# Shaping a minibinder against an alpha/beta hydrolase

The surface covered by the binder consisted mostly of loops, with a little helix and strand, and mixed charged side chains with aromatic rings, prolines and glycines. It belonged to an RBBP9/YdeN family alpha/beta hydrolase from Oxalobacteraceae.

Target sequence: MNQSFNPFRIVILPGLGNSGSRHWQTHWQTHWGQAHPSWRRVEHQEWITPKAEDWIANLQQALDESTMPTILVAHSLACVLTARWALQHSGPVAGAFLVAPSDVDAPGFPEGTSGFKPMPMNRLPFPSMLVASTNDFYASEERSRAFAEAWGSELVVLGARDHIGEAANLGMWPEGMALLERFAAGLTK

Starting binder, 66 residues: MKLDIDSKEYPEAFQALFPFLRAVKEEAKRLVERGDLSAENQEIAEASDEAILDIVAPFLHKLAQQ

In silico complex, binder last:
Amino acid sequence: MNQSFNPFRIVILPGLGNSGSRHWQTHWQTHWGQAHPSWRRVEHQEWITPKAEDWIANLQQALDESTMPTILVAHSLACVLTARWALQHSGPVAGAFLVAPSDVDAPGFPEGTSGFKPMPMNRLPFPSMLVASTNDFYASEERSRAFAEAWGSELVVLGARDHIGEAANLGMWPEGMALLERFAAGLTK
Amino acid sequence: MKLDIDSKEYPEAFQALFPFLRAVKEEAKRLVERGDLSAENQEIAEASDEAILDIVAPFLHKLAQQ
Repeated sequence: MNQSFNPFRIVILPGLGNSGSRHWQTHWQTHWGQAHPSWRRVEHQEWITPKAEDWIANLQQALDESTMPTILVAHSLACVLTARWALQHSGPVAGAFLVAPSDVDAPGFPEGTSGFKPMPMNRLPFPSMLVASTNDFYASEERSRAFAEAWGSELVVLGARDHIGEAANLGMWPEGMALLERFAAGLTK
Repeated sequence: MKLDIDSKEYPEAFQALFPFLRAVKEEAKRLVERGDLSAENQEIAEASDEAILDIVAPFLHKLAQQ
């Protein structure tokens, strides 16, 4: 098992509400991030009523810390952050692992965010994998397929995994780690 | 009866409900600290804001459809 993902730096991007102690992103950070200084988790000052410009600035700051080729590991609204950041910004991003993108244009998406609408539907300038759930409240499978087509992502649909967040209770999420490992291996070839 | 999901009331209701649910979480933490280790109290005490949003958003959406 390749815990370090050499030569890649890993930048973890939590979504709306941050990722708590039971979230797979936090499990991965705790298990591997403490032993491997190439892992970085982005912090924001506001998690519930975020402004996209603030989140973009924080992502850019994390990318500016290193020239290492970087894999973004994003959940939910952070997938939208990645796509919006890529519209006008650049950095050493070798690829993006995009888990359960939130459809910010859906009628049920929580209010209070600003600058994330409309969904960015532009091709990403780096390889990406989009991991989707068939019963995600925040994005229908059909919408996730549309995002993957627009972004140029490899789409992986996992069946019913809810929003693939803390409430899904995935622990270390061995299924997701295997997907990340396969994605990262494809980047070195 | 339907709630008007397009009004300012939906954002204000969301903003009010979220701090209330955080307060419920803080009370569950106190119960766990006192030794009330029920599975429900432990799960609530450890819930992140992301997990709270997973509860709140579908609930408000269903109310807005009534």

All structures and binding effects described here were computed, not measured. A script chose the mutations, always in the binder, and each mutant was built on and compared with the best design so far. The starting binder could not be placed reliably on the target.

## The binder's second and third helices

The first mutant, S48->N/A57->E, was less likely to bind, by the model. It put an amide in the loop before helix 3 and an acid in that helix. Neither it nor the start had a dependable placement, so contacts could not explain the difference.

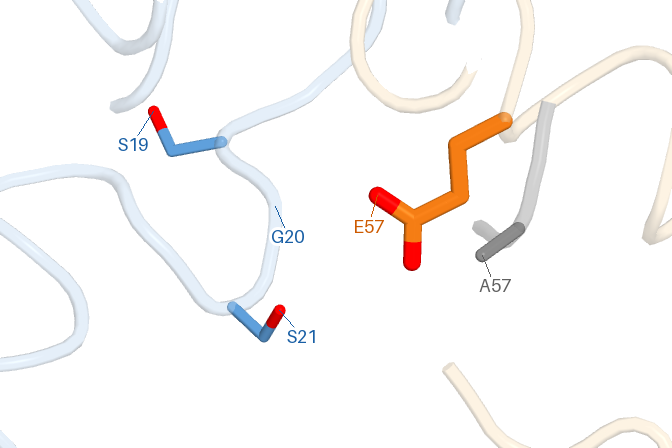
A57->E near target S19, G20 and S21, with the old binder laid onto the new pose; old side chains are gray, new ones orange and target residues blue. Throughout, dashed lines are the polar contacts of just the one model drawn; some don't hold up in repeat predictions, and the text doesn't count them.

With E43->D/P58->G, the modelled interface improved greatly. The binder now settled on the target, with D43 in helix 2 forming a salt bridge to target R22 and G58 just grazing target F137. The shorter acid may have suited the arginine, and removing proline may have relaxed helix 3, but their contributions were not separated. Both mutations were carried forward.

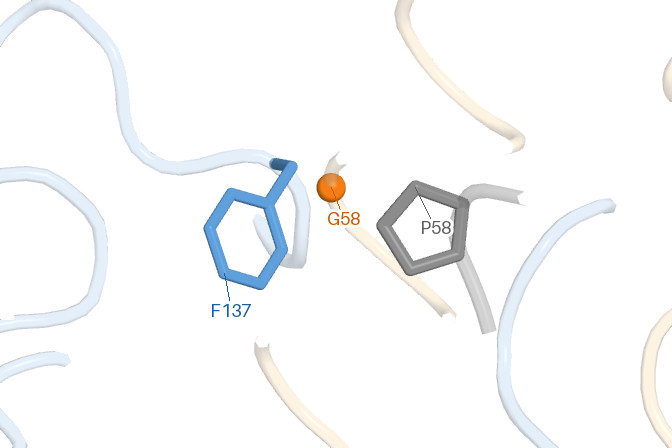
P58->G beside target F137.

## Around target G108, E111 and E166

Y10->F/P11->N, both in helix 1, left the modelled interface about the same. F10 lay against target G108 as the tyrosine had. N11 kept proline's contact with target E111 and added a hydrogen bond, while binder H61 gained one to the backbone of target F137. These bonds brought no net benefit, and the pair was not kept.

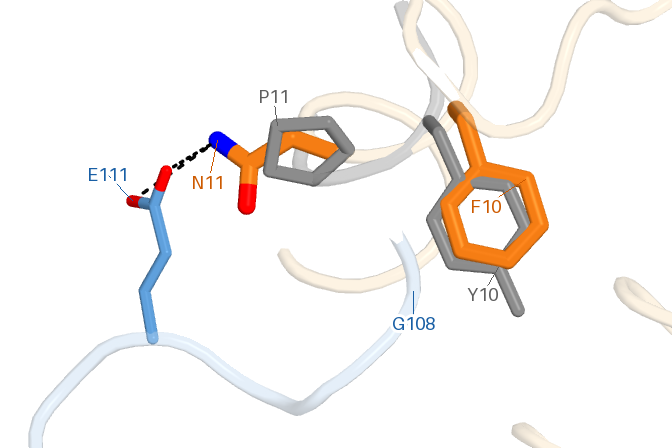
Y10->F/P11->N with target G108 and E111.

The model rated S48->K/A51->K far less likely to bind. Binder S48 had hydrogen-bonded to target E166, including through the backbone, and A51 had rested against the same residue. With the lysines, the binder lost its reliable placement. Positive charges might seem natural partners for a glutamate, but this spot probably lacked room for long side chains.

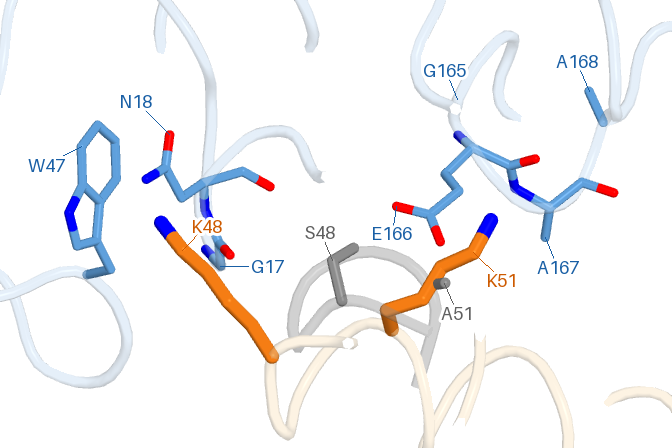
S48->K/A51->K laid onto the earlier pose, near target G17, N18, W47 and G165 to A168.

K8->P/P11->N improved the modelled interface and became the best design so far. N11 again added a hydrogen bond to target E111, whereas position 8 made no lasting target contact before or after. The backbone of binder L53 gained a hydrogen bond to target Y138, and binder I5 left target P107. Since N11 had brought no gain alongside F10, P8 may have helped by stiffening the start of helix 1, though it was never tested alone.

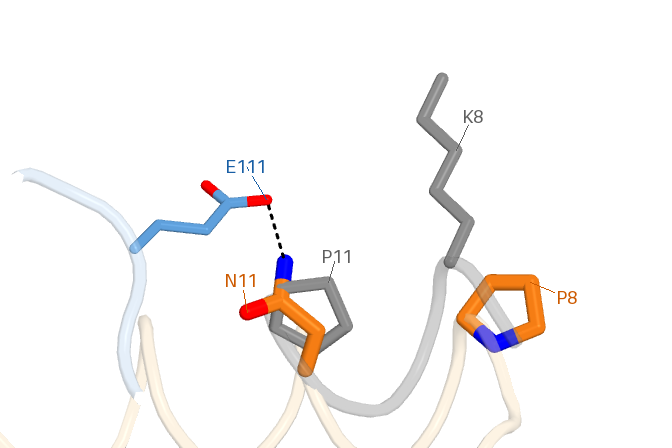
K8->P/P11->N with target E111.

## Helix 3 and its flanking contacts

The modelled interface deteriorated sharply with D43->Q/D54->M. Neutral Q43 lost the salt bridge to target R22 and found no stable replacement. M54 kept the aspartate's contacts with target F137 and H163 and also reached Y138. Losing the charge pair was a plausible cause, although the methionine could have contributed.

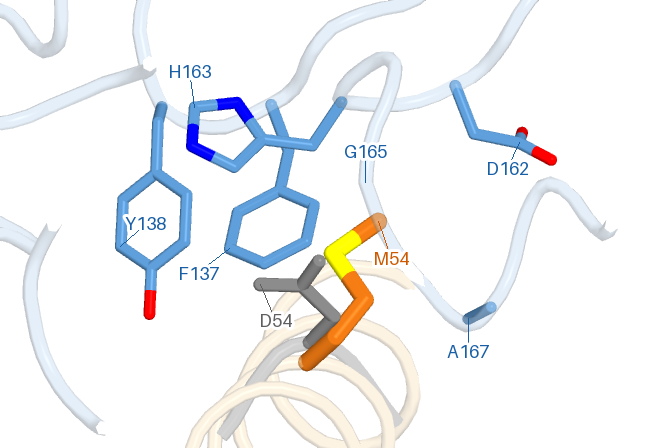
D54->M among target F137, Y138, D162, H163, G165 and A167.

A51->S/D54->S made binding less likely, by the model. S51 added a hydrogen bond to target E166, but the smaller S54 touched F137 without reaching H163. Binder I5 regained target P107, while binder L53 lost its bond to target Y138. The new bond at 51 apparently could not offset the losses further along helix 3.

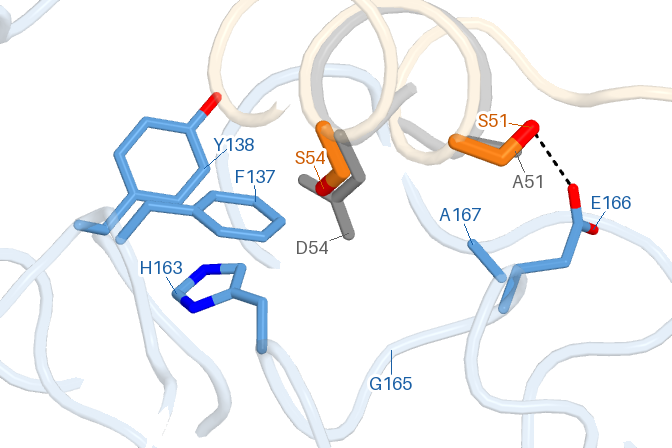
A51->S/D54->S near target F137, Y138, H163 and G165 to A167.

For F14->Q/E50->D, the modelled interface deteriorated. Q14 stayed against target P110 and added a hydrogen bond to the G108 backbone, and binder D43 drew against target R22. D50 preserved the glutamate's arrangement: close contact and a backbone-to-backbone bond with target G17, a bond to the E166 backbone, and a charge near E166's own. The contacts offered no clear explanation, though an amide may have covered proline less well than an aromatic ring.

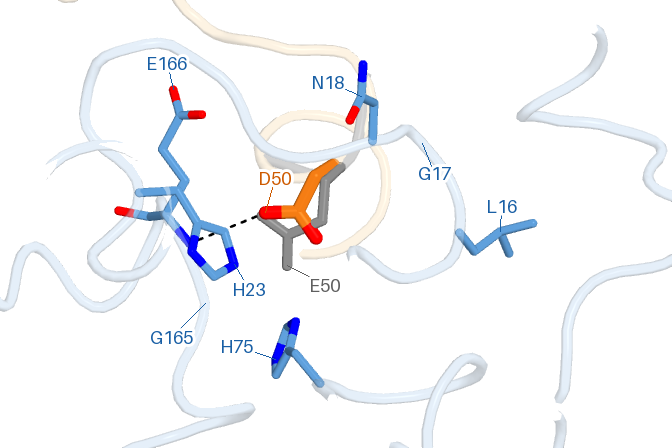
E50->D among target L16, G17, N18, H23, H75, G165 and E166.

S48->M/L53->H was much less likely to bind, by the model, and could no longer be positioned with confidence. Methionine lacked the hydroxyl that serine offered target E166. Histidine put a polar ring where leucine had met target L16 and bonded through its backbone to Y138. Either change could have unseated helix 3.

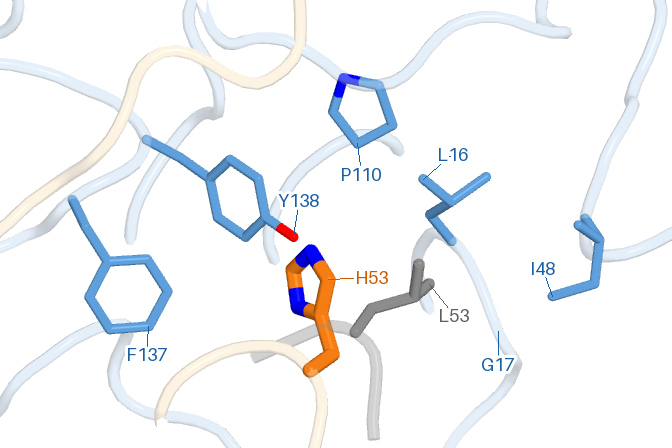
L53->H laid onto the earlier pose, near target L16, G17, I48, P110, F137 and Y138.

L53->M/A57->I made little difference to the modelled interface and was not kept. M53 touched target L16, I48 and P110 but lacked the backbone bond to Y138. I57 kept target Y138 and exchanged F137 for P110. Binder D54 shifted from target F137 to Y138, forming a hydrogen bond, and binder I5 regained target P107. This patch seemed to tolerate other nonpolar side chains without rewarding their extra reach.

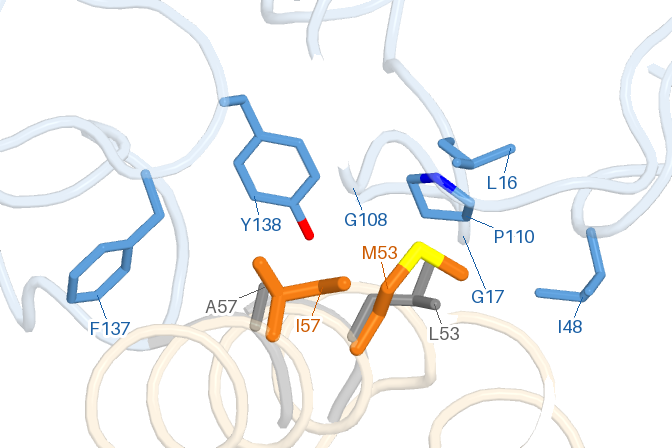
L53->M/A57->I among target L16, G17, I48, G108, P110, F137 and Y138.

## Helix 1 and the start of helix 3

By the model, Y10->H/Q15->L lowered the likelihood of binding. H10 stayed against target G108 and added a hydrogen bond to its backbone, while position 15 only brushed target E111 in both forms. No contact was lost, so the cause was unclear; a smaller, more polar ring may have covered the glycine less well.

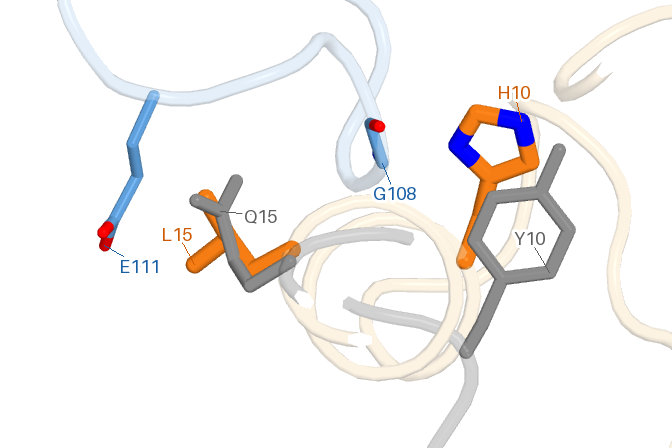
Y10->H/Q15->L with target G108 and E111.

A large deterioration of the modelled interface followed N11->R/E50->H. The mutant had no trustworthy placement, leaving neither N11's bond to target E111 nor E50's bonds to the backbones of target G17 and E166. Arginine could in principle have paired with E111, and histidine removed an acid from beside E166, but fit perhaps mattered more than charge.

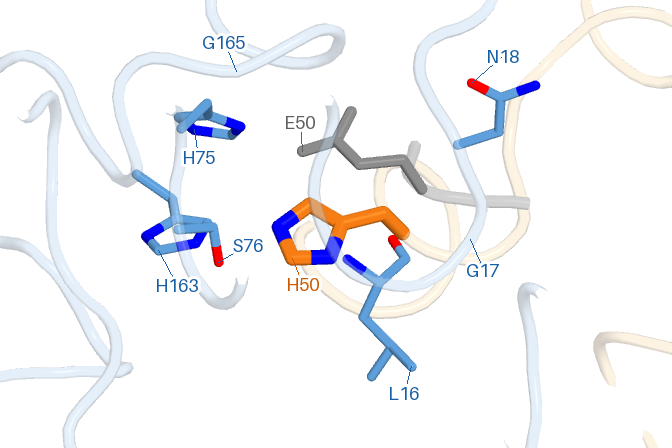
E50->H near target L16, G17, N18, H75, S76, H163 and G165.

K25->R/A47->M was more likely to bind, by the model, and both mutations were carried forward. Position 25 in helix 1 had no persistent target contact with either side chain, and loop position 47 only skimmed target E166 before and after. The contacts did not explain the gain, which may have arisen within the binder's own fold.

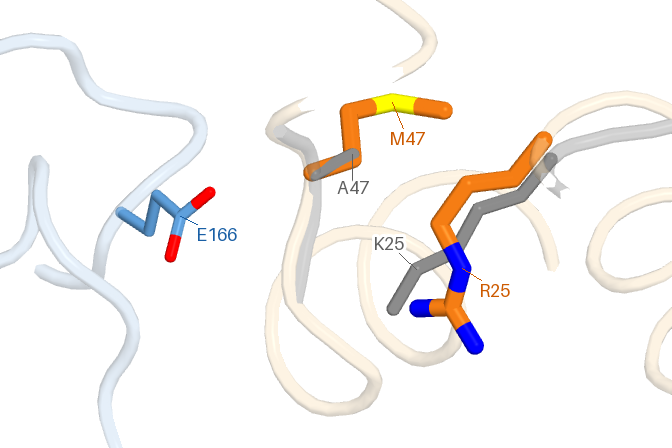
K25->R/A47->M with target E166.

With E50->R/D54->A, the modelled interface deteriorated severely and the binder's position became uncertain. Arginine reversed the charge and added bulk where E50 had fitted against target G17 and E166. Alanine cut back the side chain that had reached target F137 and H163. As with H50, removing the like charge beside E166 brought no benefit in this pairing.

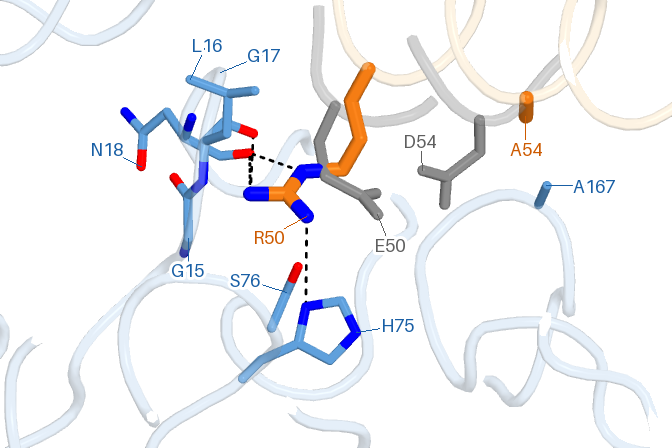
E50->R/D54->A near target G15 to N18, H75, S76 and A167.

## The flanks at target G108, P110 and R22

The modelled interface was essentially unchanged by Y10->F/A39->P, which was not kept. F10 again lay against target G108, and position 39 in helix 2 made no regular target contact as either residue. Both mutants containing F10 thus suggested that the tyrosine's hydroxyl was dispensable.

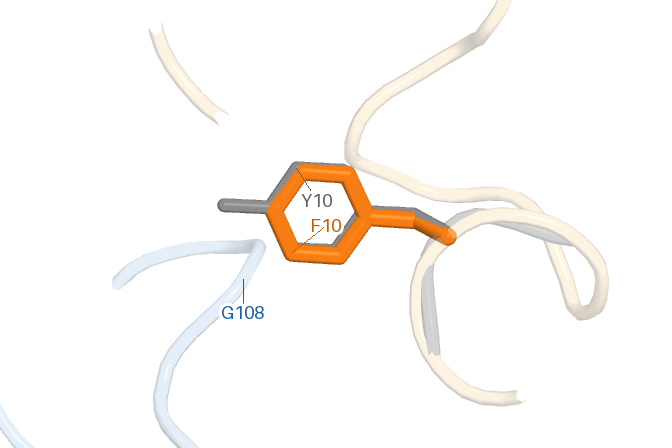
Y10->F beside target G108.

E46->D/D54->E reduced the modelled likelihood of binding. D46 in helix 2 kept the salt bridge to target R22 but no longer lay along the arginine. E54 retained target F137 and H163 and reached G165 and A167, hydrogen-bonding to their backbones. The lost contact with R22 may have outweighed these additions, or the longer acid at 54 may have fitted with strain.

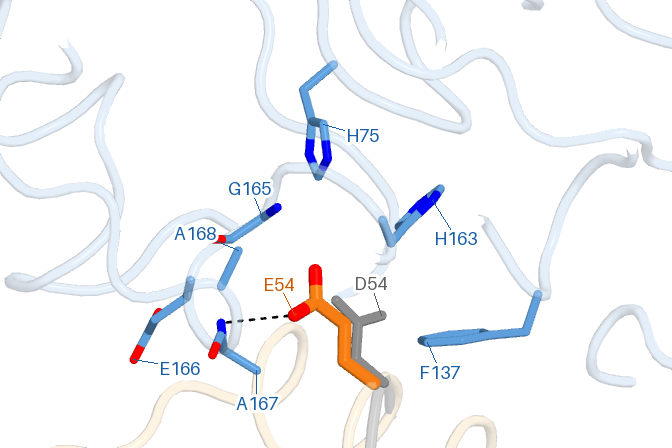
D54->E among target H75, F137, H163 and G165 to A168.

F14->Y/E46->S also made the modelled interface deteriorate. Y14 remained against target P110 and gained a hydrogen bond to Y138. S46 offered target R22 only a hydrogen bond, in place of a salt bridge and side-chain contact. Both substitutions at 46 were consistent with a preference for a long acid, though neither was isolated.

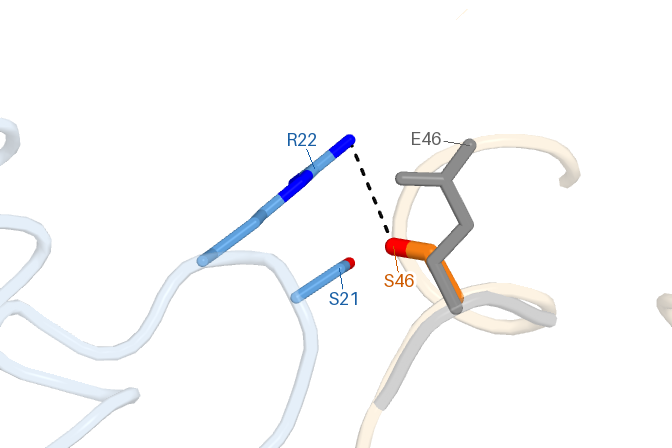
E46->S with target S21 and R22.

F14->W/A51->S was less likely to bind, by the model. W14 kept target P110 and bonded to the G108 backbone, while S51 only grazed target E166 and A167, where alanine had sat firmly against E166. The looser contact may have been costly. Each replacement of F14 had added a hydrogen bond, yet none belonged to an improved mutant.

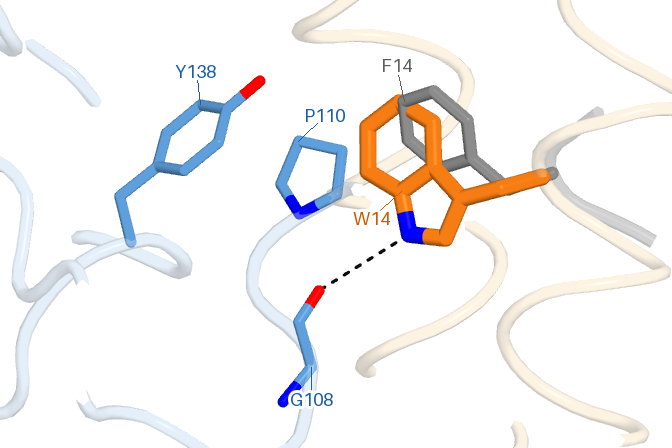
F14->W near target G108, P110 and Y138.

## The interface as a whole

The best design overall carried K8->P/P11->N/K25->R/E43->D/A47->M/P58->G. It had a confidently predicted interface and was far more likely to bind than the start, by the model.

Final binder: MKLDIDSPEYNEAFQALFPFLRAVREEAKRLVERGDLSAENQDIAEMSDEAILDIVAGFLHKLAQQ

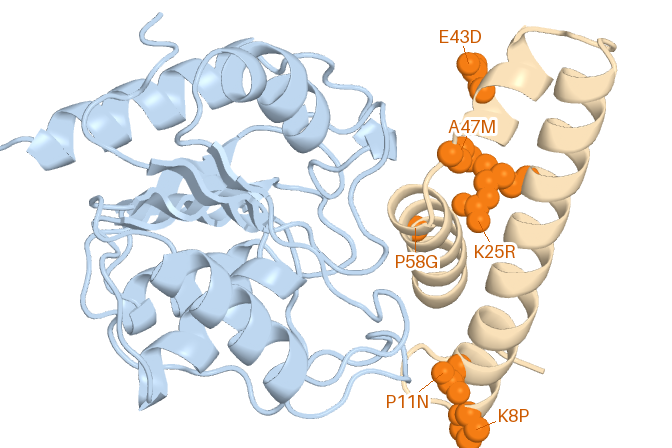
The final complex, with the target pale blue, the binder pale orange and side chains that differ from the start as orange spheres.

Because mutations came in pairs, the preferences at single positions remained inferences. At the centre, the predictions favored small binder residues S48 and A51 against target E166, with glutamate at 50 fitted to the backbones of target G17 and E166. Further along helix 3, they favored nonpolar side chains at 53, against target L16, and at 57, near Y138, with aspartate at 54 against target F137 and H163. The pose first became reliable when G58 and D43 arrived together.

On one flank, the predictions favored acids facing target R22: aspartate at 43 and glutamate at 46. On the other, they favored tyrosine or phenylalanine at 10 over target G108, phenylalanine at 14 over P110, and asparagine at 11 beside E111, in company with P8.

They disfavored bulky or positive replacements at 48, 50 and 51, a polar ring at 53, and loss of the acids facing target R22. Extra hydrogen bonds alone were a poor guide to predicted binding: this target favored side chains of the right size and chemistry that preserved the fit of helix 3.